Engineer: What is the target?

Analyst: A DUF4398 domain-containing protein from Methylobacter. The site is almost entirely helical, with many polar side chains.

Engineer: The target sequence is: MTHEYQPFKPFKALLLLSAVSMLGGCGGHPPIDKISAAEQALNQANLTEGDTYAPLEMRVAQDKLNQAKAAMNNEEYEKAAALADEASVNAELAAVKADSARTTNKLDGLKRSIDSLRHELGMKMQPSQQK

The starting nanobody, our first reference, is: QVQLQESGGGLVQPGGSLRLSCAASGSIGSIIAMGWYRQTPGNQRELVATIQSNGNTNYADSLKGRFTISRENAENTVYLQMNSLKPEDTAIYYCKYLLQDRDGYSESYWGQGTQVTVSS

Backbone model:
């Protein structure tokens, strides 16, 4: 095994096997953008009081984000991407729930203000007590 | 335990400036984000400004251009520079820290508040 030892070159065959293994073993590209987007969505939801108005959704989002990062570290990129997407959806849900709660609170405040003005106008326009 | 200490509030004339500070102490861990909020009696607390660990800032639309949030990375301190102050800026100002624990979960901590009063 000396001369002509490499006419078909075992190294080339090994490279072909490595390429096939890489294609079969890889779950795609690292989802760095999805994880970053999920982090930003979660932080934004928290900063707009998602922890107060949607604590369950915030916890789920955080759990999924942590799982996505763990999957990323294990080079399970399709799993990491799916978990990051779940984190983003739950963070967005938390933000929408918090926004709804704040809007409801503002609406209730406006209703009280309108009722107070109506009462004042009614008192000013109403004659003194009937006889 | 994590403790937050606000400072820099007080009485100021319209058009004046104040710089609020909020320093974190204790078992802080990793800081994810910080923010300033304000509250007047009878109203819900409102967002003023936030800064995330990546440097992204966000401001309430009505306050853009007058207030600037910043942080000192080495000192676990967040600042709010308030310029061109108006009587309607009178409120109790609170800082909030969002911290990450060892398991990667976030926890929110609030300061006790500092009074800002803008009047002649």
């Amino acid at each position: 095994m000396t001369h002509e030892y490499q006419p078909f070159k075992p190294f080339k065959a090994l490279l072909l096997l490595s390429a096939v293994s890489m294609l079969g073993g890889c779950g795609g590209h690292p989802p760095i953008d999805k994880i970053s987007a999920a982090e930003q969505a979660l932080n934004q939801a928290n900063l707009t009081e998602g922890d107060t108005y949607a604590p369950l959704e915030m916890r789920v989002a955080q759990d999924k984000l942590n799982q996505a990062k763990a999957a990323m570290n294990n080079e399970e990129y399709e799993k990491a991407a799916a978990l990051a997407d779940e984190a983003s959806v739950n963070a967005e849900l938390a933000a929408v729930k918090a926004d709804s709660a704040r809007t409801t609170n503002k609406l209730d405040g406006l209703k009280r203000s309108i009722d107070s003005l109506r009462h004042e106008l009614g008192m000013k326009m109403q004659p003194s007590q009937q006889k | 335990q994590v403790q937050l200490q606000e400072s820099g509030g007080g009485l100021v004339q319209p058009g004046g400036s104040l710089r609020l500070s909020c320093a974190a102490s204790g078992s802080i861990g990793s800081i994810i984000a910080m923010g300033w909020y304000r509250q007047t009696p009878g109203n819900q607390r409102e967002l003023v400004a936030t800064i995330q660990s990546n440097g992204n800032t966000n401001y309430a639309d009505s306050l853009k251009g007058r207030f600037t949030i910043s942080r000192e990375n080495a000192e676990n301190t967040v600042y709010l520079q308030m310029n061109s102050l108006k009587p309607e800026d009178t409120a109790i100002y609170y800082c909030k820290y969002l911290l990450q624990d060892r398991d990667g979960y976030s926890e929110s901590y609030w300061g006790q508040g500092t009074q800002v009063t803008v009047s002649s």

Analyst: Numbering is sequential along each chain, not by an antibody scheme. All structures and binding outcomes here are computed, not measured.

Engineer: Should I expect N58D+K96N in the binder to boost binding?

Analyst: No, expect a large decline. K96 in CDR3 hydrogen-bonds to target N46, including its backbone, while N58 in CDR2 only grazes target Q44. Asparagine may be too short to replace lysine, but the variant has no reliable pose to check.

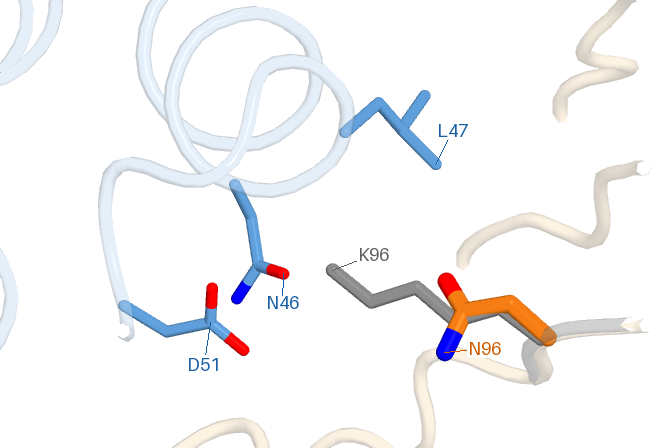
K96N overlaid on the reference pose near target N46, L47 and D51, with the old side chain gray, the new orange and target residues blue. These views use one predicted model apiece and draw its polar contacts as dashes; the text follows the consensus of the predictions, so the two can differ.

Engineer: Does A33F+D103Y improve binding, or is it a liability?

Analyst: It's a major predicted liability. A33 in CDR1 rests against target L47, and the D103 backbone in CDR3 bonds to target N66. Aromatic rings might crowd either spot, though the variant's placement is uncertain.

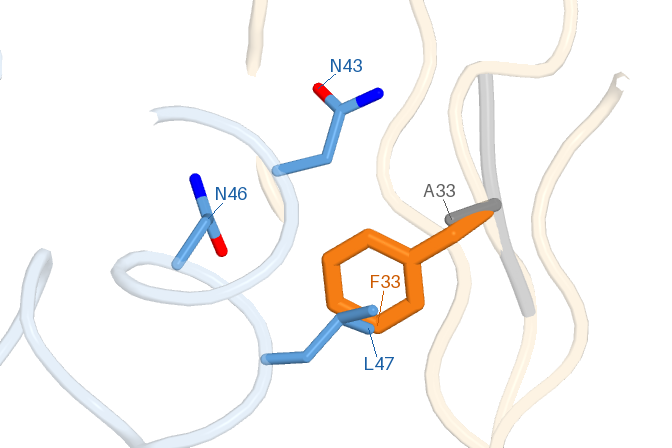
A33F overlaid on the reference pose near target N43, N46 and L47.

Engineer: Does Y105N+S108A impair binding?

Analyst: Yes, modelled binding is impaired. In CDR3, Y105 lies against target R59, Q62 and D63, hydrogen-bonding to D63, while S108 bonds to target N46 and D51. No dependable pose emerges; losing the ring or the hydroxyls could be responsible.

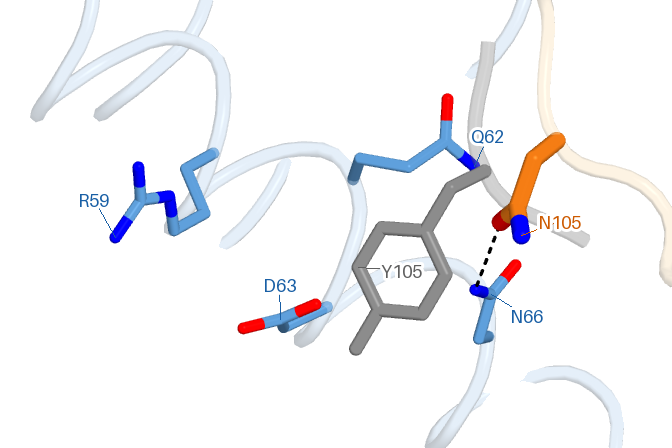
Y105N near target R59, Q62, D63 and N66.

Engineer: Should I expect a boost from T50V+K96H?

Analyst: No, expect a steep drop. T50 in CDR2 touches target L47, and valine keeps its shape but lacks its hydroxyl. Histidine, like asparagine, may lack K96's reach to target N46. With the pose unresolved, that remains inference.

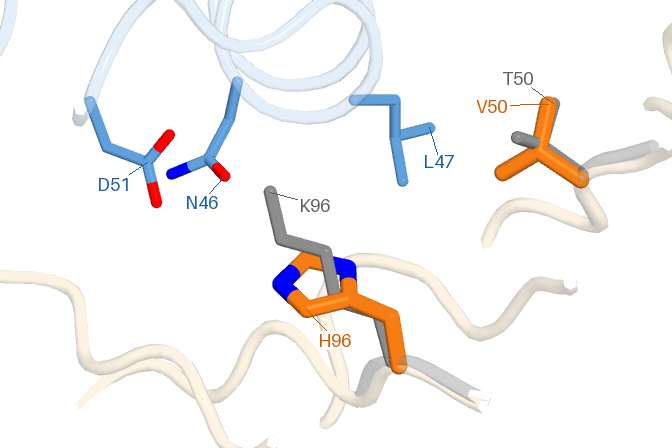
K96H and T50V overlaid on the reference pose near target N46, L47 and D51.

Engineer: Is N58Y+Y105N an improvement or a liability?

Analyst: A severe liability in the predictions. It adds bulk near target Q44 and removes the ring beside target R59, Q62 and D63, leaving no trustworthy pose. Both variants with Y105N decline, suggesting that ring matters.

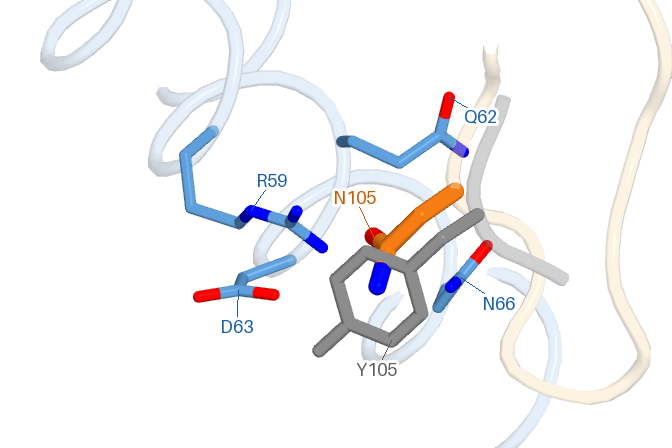
Y105N overlaid on the reference pose near target R59, Q62, D63 and N66.

Engineer: Is binding impaired by G104T+S108Y?

Analyst: Yes, heavily, as modelled. G104's backbone bonds to target Q62, perhaps relying on glycine's flexibility, and tyrosine may not fit where S108 meets target N46 and D51. The variant finds no convincing pose to separate these explanations.

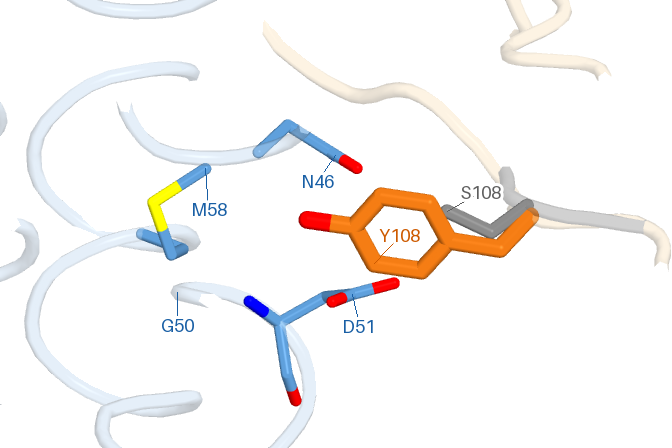
S108Y overlaid on the reference pose near target N46, G50, D51 and M58.

Engineer: Should I expect I32L+N58R to boost binding?

Analyst: Yes, a boost is predicted, and this becomes the reference. The long R58 side chain settles against target Q44, which asparagine only grazed. In CDR1, L32 touches target N43 less than isoleucine did. The added packing may help, but neither change is isolated.

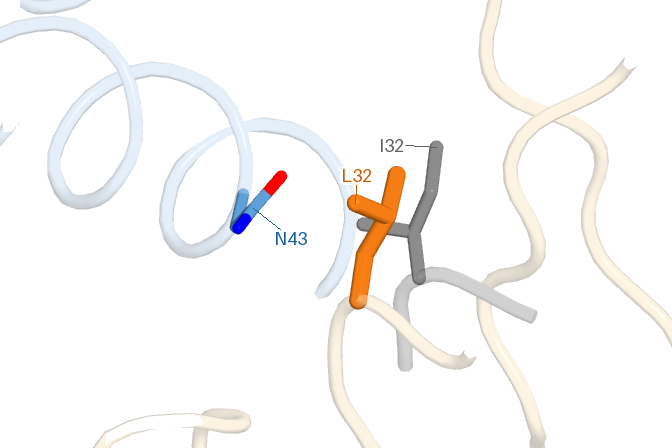
I32L near target N43.

Engineer: Does Q52R+G104H help, or is it a liability?

Analyst: It's a large predicted liability. Q52 in CDR2 hydrogen-bonds to target N43 and the Q40 backbone. Arginine is longer and cannot accept hydrogen bonds as glutamine does, while histidine may constrain the loop at 104. The variant's pose is too uncertain to say more.

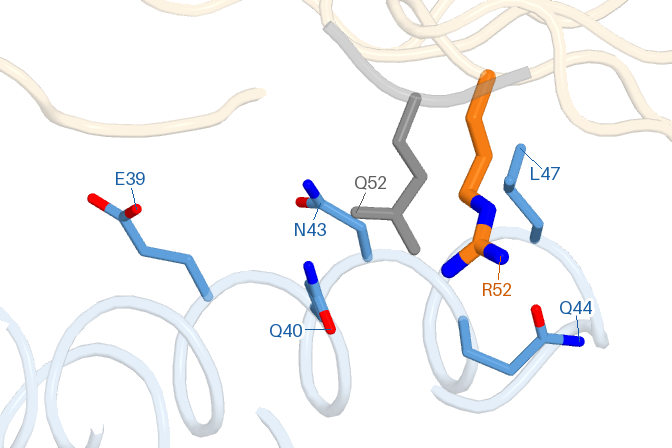
Q52R near target E39, Q40, N43, Q44 and L47.

Engineer: Does N54H+Y105S impair binding?

Analyst: Yes, predicted binding falls. In CDR2, H54 still touches target Q40 but loses asparagine's hydrogen bond. S105 only brushes target Q62, giving up tyrosine's contacts with R59 and D63. A new bond from binder Q52 to target Q44 apparently cannot compensate.

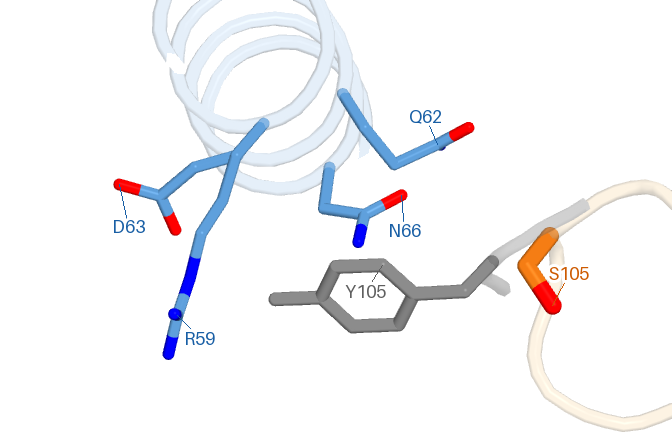
Y105S near target R59, Q62, D63 and N66.

Engineer: Can I expect a boost from G29R+Q52D?

Analyst: No, expect a sharp decline. Position 29 in CDR1 makes no lasting contact either way. D52 loses glutamine's hold on target Q40 and N43, and binder N56 also releases Q40. Aspartate's shorter reach and inability to donate hydrogen bonds are plausible causes, despite a new salt bridge from K96 to target D51.

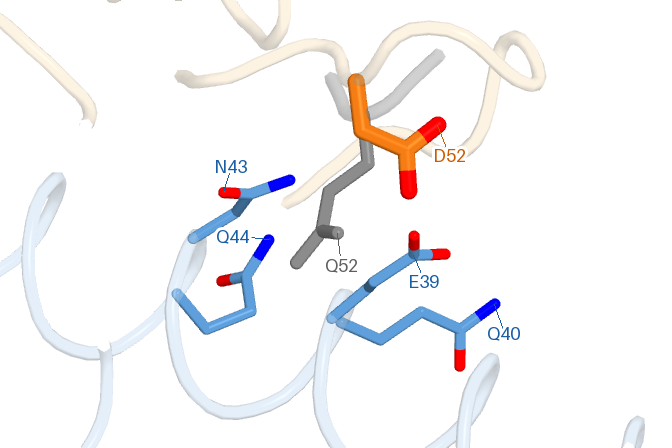
Q52D near target E39, Q40, N43 and Q44.

Engineer: Does R58S+L98V improve binding, or is it a liability?

Analyst: It improves predicted binding and becomes the reference. In CDR3, leucine contacted target N43 and N46; V98 contacts N46 and L47, and binder A33 now reaches N43. The smaller valine may allow closer seating. S58 scarcely meets target Q44, so arginine's packing there seems dispensable.

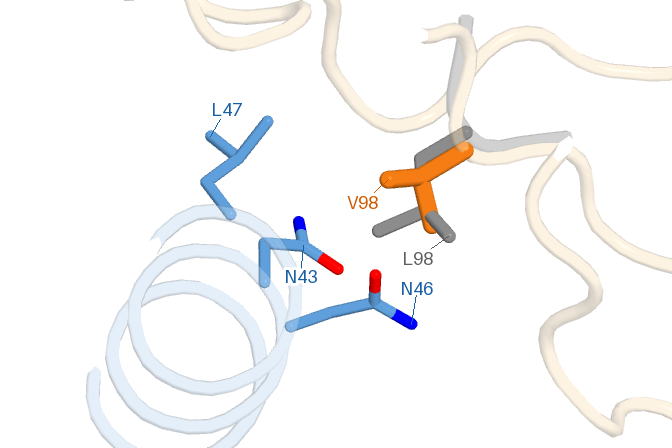
L98V near target N43, N46 and L47.

Engineer: Does Q100M+S106Q impair binding?

Analyst: No, it improves modelled binding, so both CDR3 changes enter the reference. S106 bonded to target Q62; the longer Q106 lies against target L42 and hydrogen-bonds to N43 and N46, pairing amide with amides. Position 100 only skims target K69 either way, making Q106 the likelier contributor.

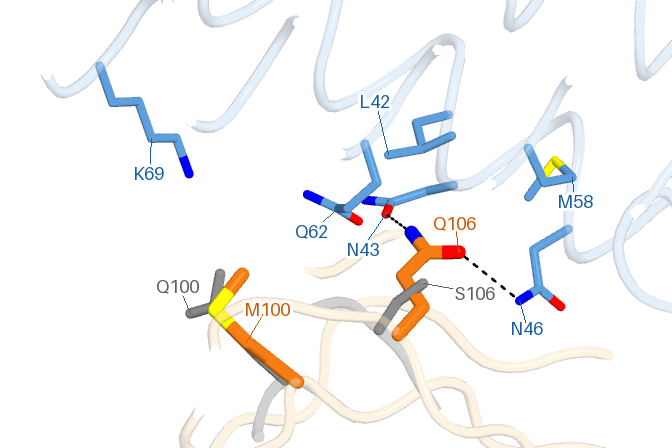
S106Q and Q100M near target L42, N43, N46, M58, Q62 and K69.

Engineer: Should I expect a boost from reverting with V98L+Q106S?

Analyst: No, expect a large decline. L98 shifts from target L47 back toward N43, and S106 loses the bonds to N43 and N46. Binder L32 and A33 also let go of N43. M100 remains, so it evidently cannot sustain the gain alone.

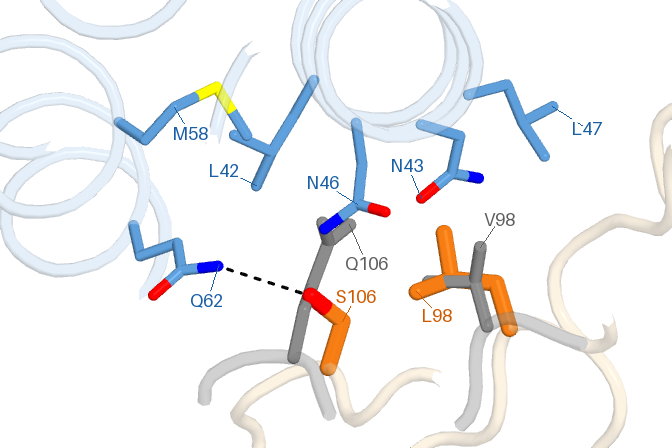
Q106S and V98L near target L42, N43, N46, L47, M58 and Q62.

Engineer: Is A33L+T50Y an improvement or a liability?

Analyst: It's a predicted liability. L33 keeps alanine's partners, target N43 and L47, while Y50 keeps L47 and adds a bond to target Q44. However, binder L32 loses its backbone bond to N43, and Q52 loses its packing and backbone bond at target Q40, though it gains another bond there. The bulk may displace its neighbours.

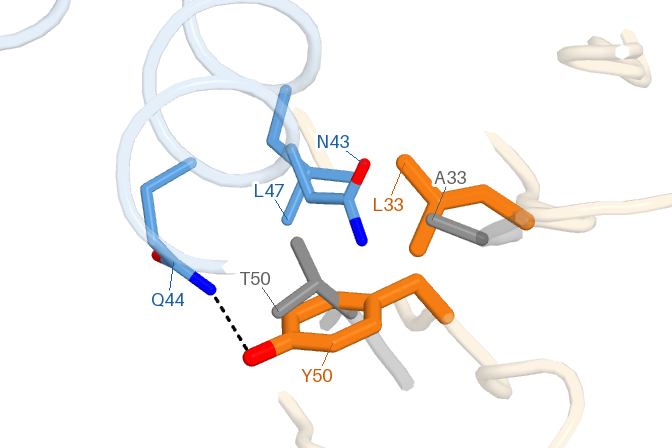
A33L and T50Y near target N43, Q44 and L47.

Engineer: Does Q52D+Q106E impair binding?

Analyst: Yes, the predicted loss is large. D52 abandons target Q40, N43 and Q44. E106 stays against target L42 and gains a backbone bond to Q62, but drops the bonds to N43 and N46. These carboxylates cannot donate hydrogen bonds, which probably matters along this amide-rich helix.

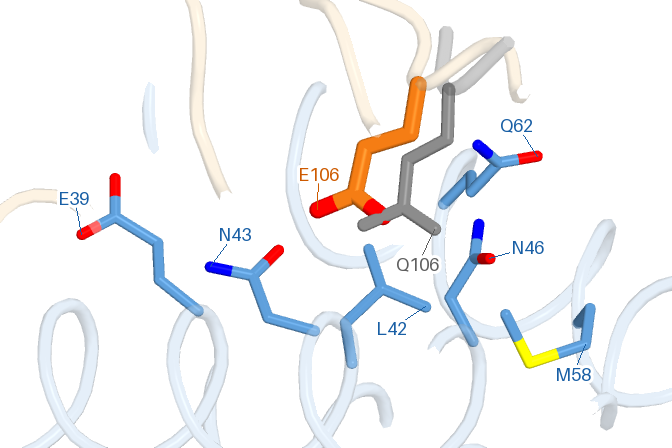
Q106E near target E39, L42, N43, N46, M58 and Q62.

Engineer: Should I expect D103Q+S108R to boost binding?

Analyst: No, expect a steep decline. Position 103 only grazes target N66 either way. R108 keeps serine's bond to target N46 and forms a salt bridge with D51, but binder K96 loses a bond to N46, and the binder's framework Q44 leaves target R102. Arginine may crowd a spot lysine already serves.

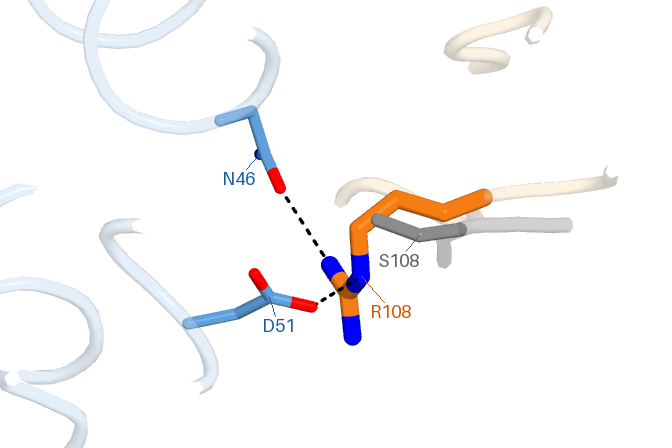
S108R near target N46 and D51.

Engineer: Which design comes out best?

Analyst: The one carrying I32L+N58S+L98V+Q100M+S106Q relative to the start. Its predicted binding is far better, with a confidently modelled interface.

Its sequence is: QVQLQESGGGLVQPGGSLRLSCAASGSIGSILAMGWYRQTPGNQRELVATIQSNGNTSYADSLKGRFTISRENAENTVYLQMNSLKPEDTAIYYCKYVLMDRDGYQESYWGQGTQVTVSS

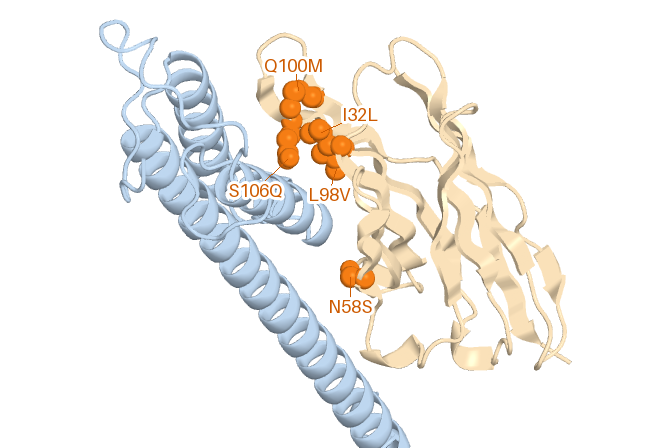
The final complex, with the target pale blue, the binder pale orange and side chains that differ from the start as orange spheres.

Engineer: What does this target want from a binder?

Analyst: The predictions favor hydrogen-bonding partners for target Q40, N43, Q44 and N46, above all the binder's glutamines at 52 and 106, supported by N54, N56 and S58. Around target L47 they favor compact side chains: A33, T50 and V98, with framework Y37 bonding to its backbone. Target N46 and D51 suit a long, positive K96 beside a small, polar S108. On the neighbouring helix, flexible G104 and aromatic Y105 engage target R59, Q62, D63 and N66.

Because the changes come in pairs, individual preferences remain inferences. Still, the predictions favor avoiding acids at 52 and 106, arginine at 52, bulk at 33, 50, 104 and 108, and shorter side chains at 96 and 105.